# Mutational analysis of a nanobody designed against an Actinomycetota cupin

The target is a cupin from Actinomycetota, possibly a single domain of the full protein.

Target sequence: MTAPDNPEIGPIGDRVLYEDEHVRIWEMILEPGQRSPLHHHENDYVVVVVEGDHVTVEPDEASEERSGDGYGSVVVEPGQSVFLHKGATEVAINSGVRRYRDIQVELLG

Starting nanobody, numbered sequentially rather than by an antibody scheme: QVQLVETGGGLVQPGGSLRLSCTASGFTDYPEVFTWYRQAPGKQRELVAVIVVYVDEKNYTDSVRGRFTISRDNTKNMVYLQMNSLKPEDTAVYYCNVNVSDSWGQGTQVTVSS

Folding the sequences together gives this model.
């Protein structure tokens, strides 16, 4: 049963780079102004920023968790890494002027 | 169908100012991001400025930071680009966009000449 007009839940990243029984590793790329799909984090995960300058995270009202203080901020830097708890339902927006790329490591157990 | 109309371009001397306006309509998704781009002859369209509606966050490329200001009118789905201290290298057709849609307006020509 979907909410009115929305949301179709999409993947947390653009593509899976690696997966085994312990982790699933994603890449996400957003050009300036681009938005990710609305997505839900079913697992705890680590985000590693590869490139970018600013990202804005907009939580959905049904979100069980907000993306944490270390990622949802207005400034990002290459190499920045943060652990985030599962439960957030959100859209990421490249609010900067440089390409945003991150690697997301989902912890599967 | 997204429709974008840019206005406010013109001919101006170096050091002058112009204010560009963009009216956006016909979008089906809530407008969350507005962008300005420019395209000089023979060059690729390049980003100039971005504003994220949710947090009113504004960012600019280095070439215009400190000289250009993006803003918007919350009640009218209009976005503006105030351009001060204009330089010949700012000469281009300027385009706005909403939510980085596939639609483009005609753009508005800005010419900075001595």
């Amino acid at each position: 049963m979907t909410a009115p007009d929305n949301p179709e839940i999409g993947p947390i990243g653009d593509r899976v780079l690696y997966e085994d029984e312990h982790v699933r590793i994603w890449e996400m790329i957003l050009e300036p102004g681009q938005r990710s799909p609305l997505h839900h984090h079913e697992n705890d995960y680590v985000v590693v920023v590869v490139e970018g300058d600013h990202v804005t995270v907009e939580p959905d009202e049904a979100s069980e968790e907000r993306s944490g203080d270390g990622y949802g901020s207005v400034v990002v830097e290459p190499g920045q890494s943060v652990f985030l708890h599962k439960g957030a339902t959100e859209v990421a927006i490249n609010s900067g002027v440089r390409r945003y790329r991150d690697i997301q490591v989902e912890l599967l157990g | 169908q997204v429709q974008l109309v840019e206005t406010g371009g013109g001919l101006v001397q170096p050091g002058g100012s112009l204010r560009l306006s963009c009216t956006a309509s016909g979008f089906t998704d809530y407008p969350e991001v507005f962008t300005w781009y420019r395209q000089a002859p023979g060059k690729q369209r390049e980003l100039v400025a971005v504003i994220v509606v949710y947090v009113d966050e504004k960012n600019y490329t280095d070439s215009v930071r400190g000289r250009f200001t993006i803003s918007r009118d919350n009640t009218k789905n209009m976005v503006y680009l105030q351009m001060n201290s204009l330089k010949p290298e700012d000469t281009a057709v300027y385009y706005c966009n909403v939510n980085v849609s596939d639609s483009w307006g005609q753009g508005t020509q800005v010419t900075v000449s001595s």

Nothing here has been measured: all structures and effects on binding are computed predictions.

## 1. Val100 to Asn

With Val100 mutated to Asn in CDR3, the binder is predicted to bind the target less well. Val100 rests against Gly33 and Gln34 in a target loop, whereas the mutant cannot be placed on the target with confidence. A nonpolar side chain may suit this loop better than an amide, which is costly to withdraw from water. The starting design is retained.

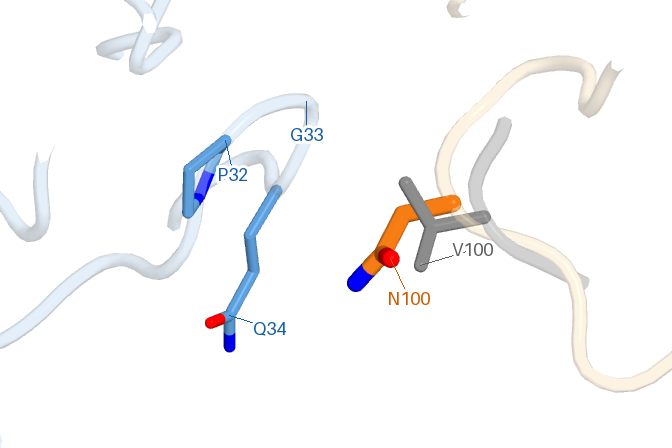
Binder Val100 to Asn beside target Pro32, Gly33 and Gln34, with the old side chain in gray, the new one in orange and target residues in blue. Dashes in these pictures mark polar contacts in a single prediction; the description keeps to bonds found in a majority of the models.

## 2. Asn99 to His

The modelled effect of Asn99 to His, also in CDR3, is to reduce binding greatly. Asn99 lies against target Arg35, but the histidine design has no reliable bound arrangement from which to read contacts. The ring may be too bulky for this position, although that remains conjecture. The mutation is discarded.

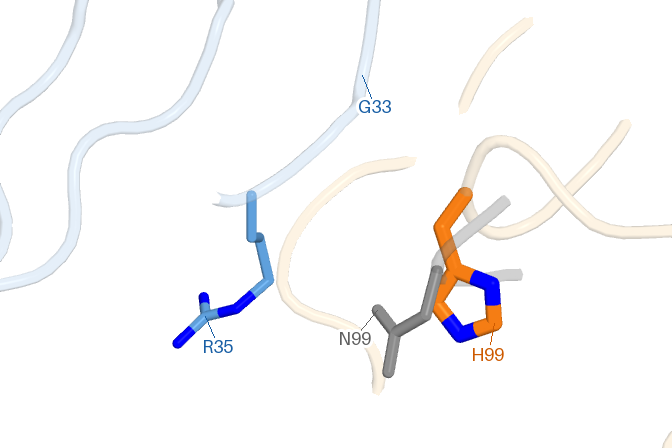
Binder Asn99 to His, with target Gly33 and Arg35.

## 3. Tyr54 to Asp

Tyr54 to Asp in CDR2 is evaluated next, and the prediction is unfavorable. The tyrosine packs against Glu58 on a target strand. Aspartate still touches that residue but brings two negative charges together, and binder Asn99 loses its contact with target Arg35. Repulsion between the carboxylates is a likely cause, and the starting sequence remains the best design so far.

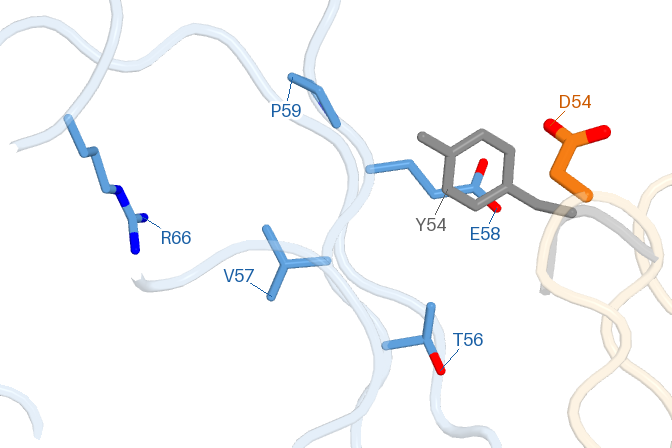
Binder Tyr54 to Asp, with target Thr56, Glu58 and Arg66 among the surrounding residues.

## 4. Glu57 to Val

With Glu57 mutated to Val in CDR2, the binder is expected to bind better. Glu57 forms a hydrogen bond to target Thr56, while valine only grazes target His54, Thr56, Ser73 and Ser95. Such light contacts do not explain the gain by themselves. Possibly the hydrogen bond fails to repay the cost of partly burying a charge, a cost that valine avoids. This becomes the best design so far.

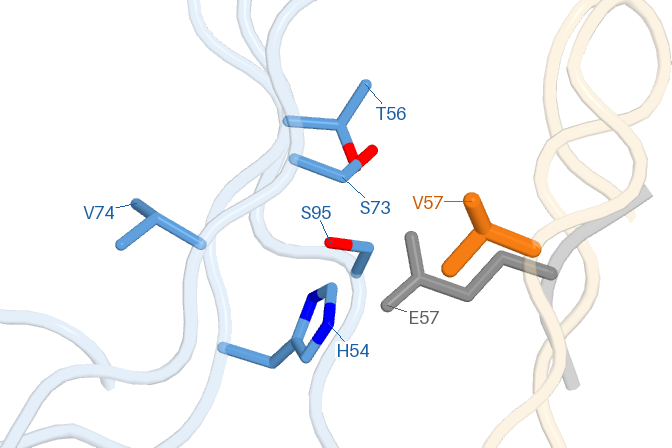
Binder Glu57 to Val, near target His54, Thr56, Ser73 and Ser95.

## 5. Tyr54 to Lys

The computed effect of Tyr54 to Lys is to strengthen binding. In the Val57 background the tyrosine leans on target Tyr71, and the lysine that replaces it has no persistent partner. The new contacts appear in CDR1: binder Tyr30 and Pro31 gain backbone hydrogen bonds to target Arg35, and Pro31 also meets target Glu58. Binder Glu32 gives up its salt bridge with target Arg35 but escapes the like charge of target Glu58.

Taken with the aspartate result, this suggests that position 54 prefers positive to negative charge near the acidic target residue, although the altered CDR1 contacts may also contribute. Lys54 is carried forward with Val57.

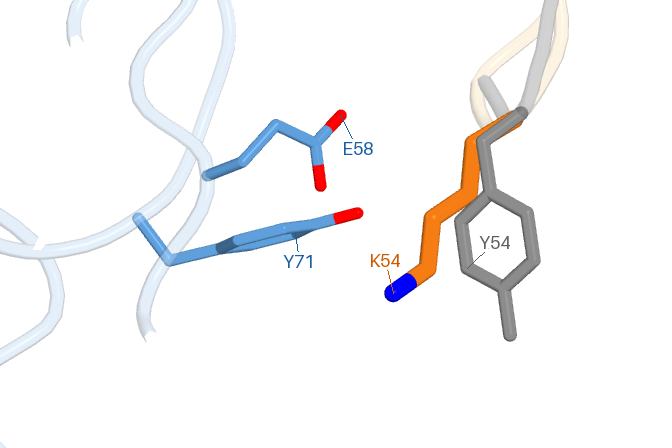
Binder Tyr54 to Lys, with target Glu58 and Tyr71.

## 6. Asn99 to Glu

For Asn99 to Glu, the predicted effect on binding is unfavorable. Asn99 now only brushes target Arg35. Glutamate makes fuller contact with it, but forms no salt bridge despite the complementary charge. Meanwhile binder Tyr30 and Pro31 lose their backbone hydrogen bonds to that arginine, and Pro31 leaves target Glu58. These losses may outweigh the added packing, and Asn99 stays.

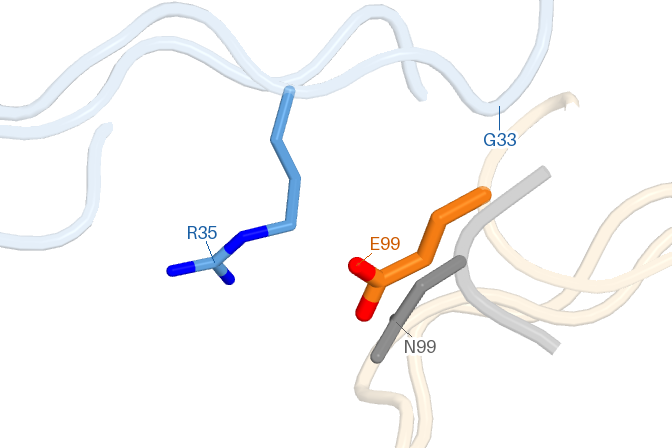
Binder Asn99 to Glu, with target Gly33 and Arg35.

## 7. Tyr30 to Arg

With Tyr30 mutated to Arg in CDR1, the binder is predicted to bind about as well as before. The backbone hydrogen bond to target Arg35 disappears, and Arg30 finds no lasting contact. Binder Pro31 disengages from target Arg35 and Glu58, binder Val33 leaves target Ile93, and binder Glu32 again approaches target Glu58. That so much changes to so little effect suggests that this particular CDR1 arrangement is dispensable. The mutation is not adopted.

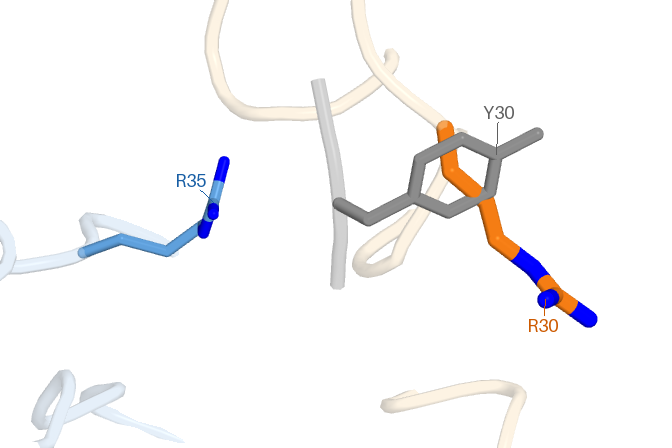
Binder Tyr30 to Arg, with target Arg35.

## 8. Val50 to Ile

The modelled effect of Val50 to Ile in CDR2 is to leave binding essentially as it was. Valine sits against target Gly96, and isoleucine against the adjacent Ser95. Binder Val57 gains contact with target His54, while binder Glu32 recovers its salt bridge to target Arg35 along with its proximity to target Glu58. Binder Tyr30 and Pro31 lose their contacts in that region. The site appears to tolerate a slightly larger hydrophobic group without benefiting from it, and Val50 is kept.

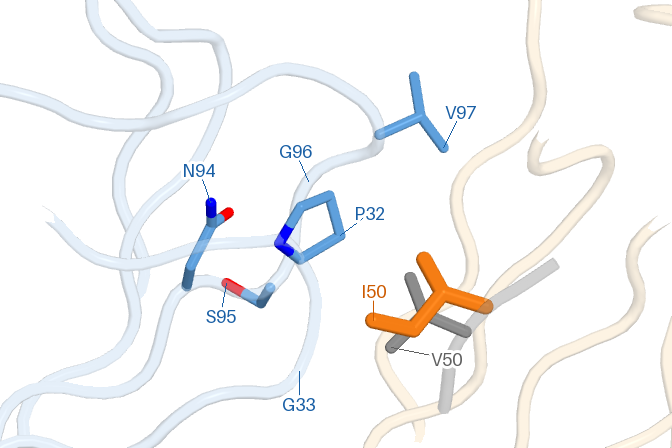
Binder Val50 to Ile, near target Pro32, Gly33, Ser95 and Gly96.

## 9. Glu32 to Lys

Glu32 to Lys in CDR1 is assessed for its effect on binding, and the prediction is favorable. In the best design so far, Glu32 has no stable contact with the target. Lysine packs against target Arg35 and Glu58 and forms a salt bridge with the latter.

The new charge lies close to the positive charge of target Arg35, and binder Tyr30 and Pro31 again lose their contacts there. The ion pair and the packing of the long side chain presumably more than compensate. Lys32 joins Lys54 and Val57 in the best design so far.

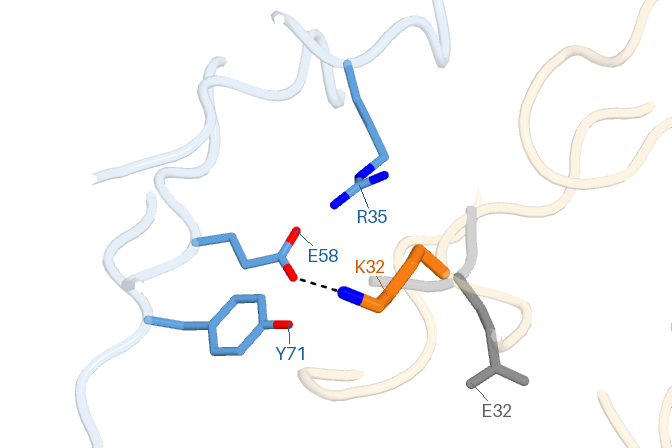
Binder Glu32 to Lys, with target Arg35, Glu58 and Tyr71.

## 10. Asn99 to Glu in the Lys32 background

With Asn99 mutated to Glu in this new background, the binder is again expected to bind less well. Asn99 has no consistent partner here, whereas glutamate lies against target Arg35 and this time forms a salt bridge with it. Binder Val33 also gains contact with target Ile93. The contacts therefore fail to explain the result, which shows that an added salt bridge need not improve a design. Asn99 is retained.

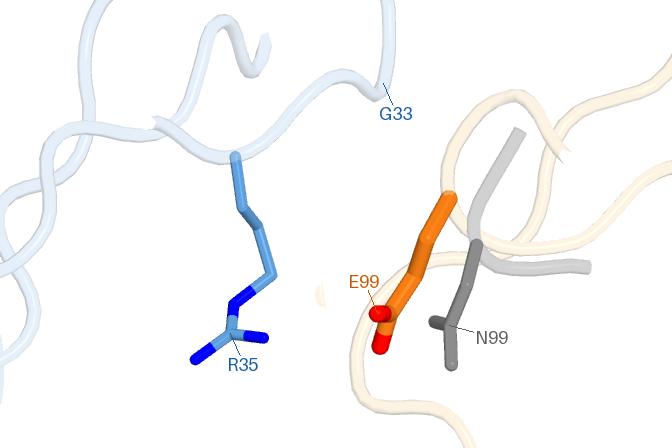
Binder Asn99 to Glu in the Lys32 background, with target Gly33 and Arg35.

## 11. Val100 to Asn in the Lys32 background

The computed effect of Val100 to Asn is once more to weaken binding. Valine covers both Gly33 and Gln34 of the target, while asparagine keeps only Gln34. A new contact between binder Asn59 and target His54 does not make up the difference. The agreement between two backgrounds supports the inference that nonpolar packing on this loop matters, and Val100 stays.

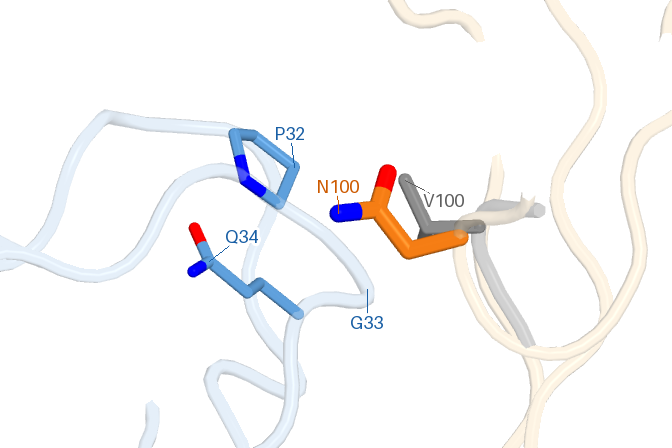
Binder Val100 to Asn in the Lys32 background, with target Pro32, Gly33 and Gln34.

## 12. Ser101 to Gly

For Ser101 to Gly in CDR3, the prediction is neutral. Neither residue engages the target consistently. Binder Lys32 loses its packing against target Glu58 but preserves the salt bridge. The serine side chain thus seems to contribute little to the interface, and the best design so far is unchanged.

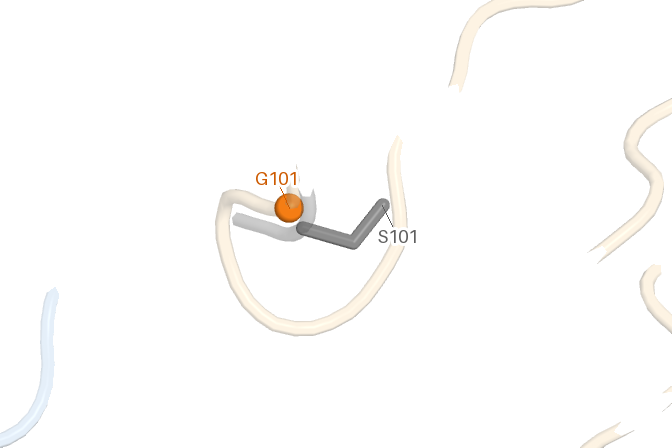
Binder Ser101 to Gly, with no target residue near enough to be drawn.

## 13. Val50 to Gln

With Val50 mutated to Gln, the binder is predicted to bind far less well. Valine makes only glancing contact with target Gly33, Ser95, Gly96 and Val97, and the glutamine design yields no dependable complex. Since isoleucine is tolerated, the polarity or longer reach of glutamine may be the difficulty where these two target loops meet. The mutation is discarded.

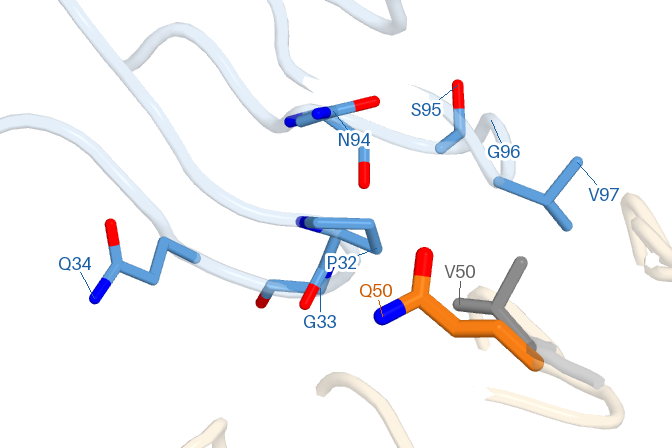
Binder Val50 to Gln, superimposed on the earlier design's pose, near target Gly33, Ser95, Gly96 and Val97.

## 14. Val52 to Leu

The modelled effect of Val52 to Leu in CDR2 is to reduce binding. Valine rests on target Ile93 and Ser95; leucine keeps Ser95 but exchanges Ile93 for Thr56. Binder Lys32 also loses both its packing and its salt bridge with target Glu58, and binder Val33 parts from target Arg35. The longer, differently branched side chain may shift the binder enough to disturb CDR1. Val52 is kept.

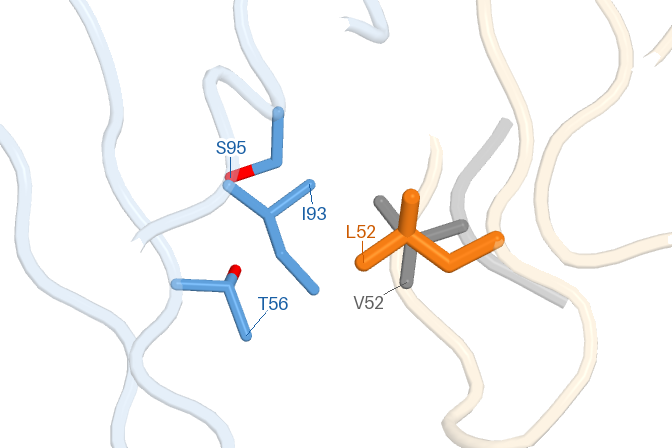
Binder Val52 to Leu, with target Thr56, Ile93 and Ser95.

## 15. Lys32 to Gln

Lys32 to Gln is evaluated, and the prediction is strongly unfavorable. Glutamine still lies against target Arg35 and replaces the clash of positive charges with a hydrogen bond, but it has neither the packing nor the salt bridge that lysine makes with target Glu58. Because lysine outperforms both glutamate and glutamine, pairing with that acidic residue is probably its main contribution. Lys32 remains.

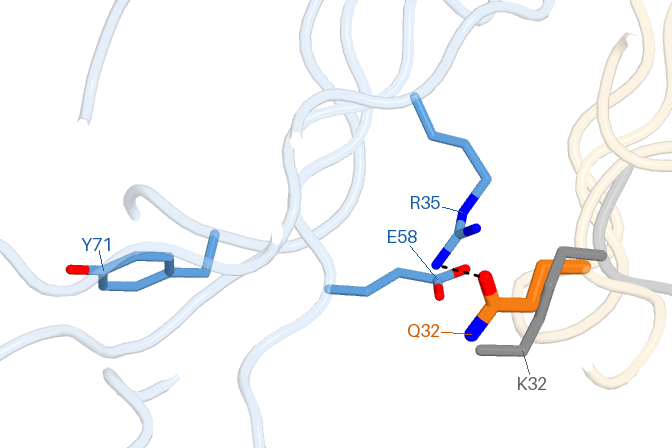
Binder Lys32 to Gln, with target Arg35, Glu58 and Tyr71.

## 16. Thr35 to Ile

With Thr35 mutated to Ile in CDR1, the binder is expected to bind much more weakly. Both side chains merely skim target Pro32 and Gly33, so the contacts offer no explanation. The threonine's hydroxyl or smaller size might support the binder's own local structure. The mutation is not carried forward.

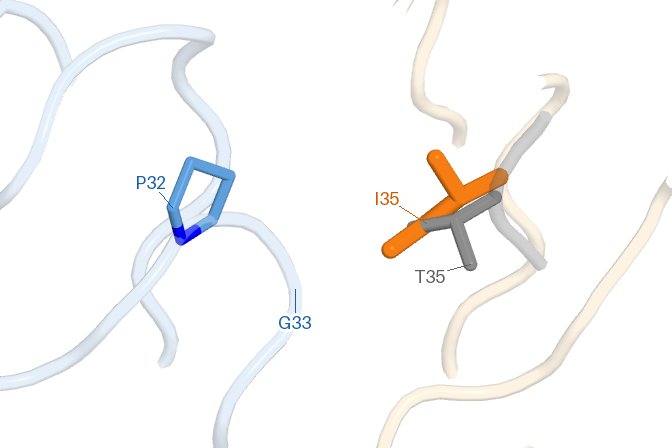
Binder Thr35 to Ile, with target Pro32 and Gly33.

## The final design and the preferences of the target

The best design overall is design 9, which combines Glu32 to Lys, Tyr54 to Lys and Glu57 to Val. It is predicted to bind far better than the starting nanobody, and its interface is modelled with confidence.

Final sequence: QVQLVETGGGLVQPGGSLRLSCTASGFTDYPKVFTWYRQAPGKQRELVAVIVVKVDVKNYTDSVRGRFTISRDNTKNMVYLQMNSLKPEDTAVYYCNVNVSDSWGQGTQVTVSS

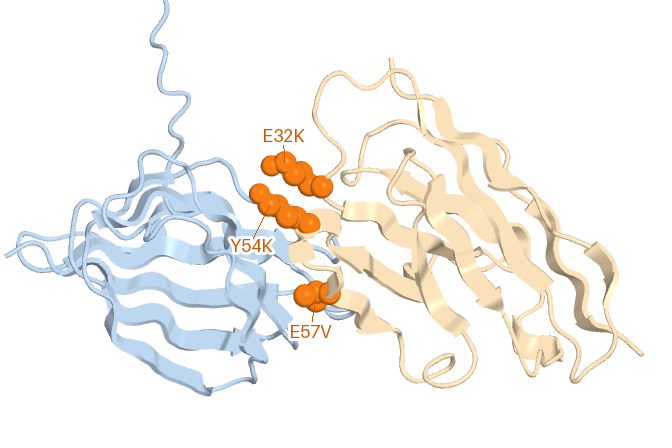
The whole final complex, with the target in pale blue, the binder in pale orange and the side chains that differ from the start as orange spheres.

The predictions favor a binder that presents positive charge toward target Glu58. Lysine at binder position 32 supplies the salt bridge, despite the nearby target Arg35. At position 54, lysine is preferred to tyrosine and aspartate, and in the final complex it lies against target Tyr71. At position 57, valine is preferred to glutamate.

They also favor compact nonpolar side chains in the binder: Val52 on target Ile93 and Ser95, Val100 on target Gly33 and Gln34, and valine or isoleucine at position 50. The remaining contacts come from positions that are never mutated, so their preferences are unknown. Binder Val33 meets target Gly33 and Arg35, binder Val55 touches target Tyr71, and binder Asn59 forms a hydrogen bond to the backbone of target Ser95. From the framework, Leu47 covers target Pro32 and Val97, and Thr61 also reaches the latter.

The predictions argue against acidic residues at binder positions 32, 54, 57 and 99, and against amides at 32, 50 and 100. They also disfavor leucine at 52, histidine at 99 and isoleucine at 35. Sparse contact is no guarantee that a position is free to change, since binder Thr35, Val50 and Asn99 make little or none in the final complex, yet each has a mutation that sharply reduces predicted binding.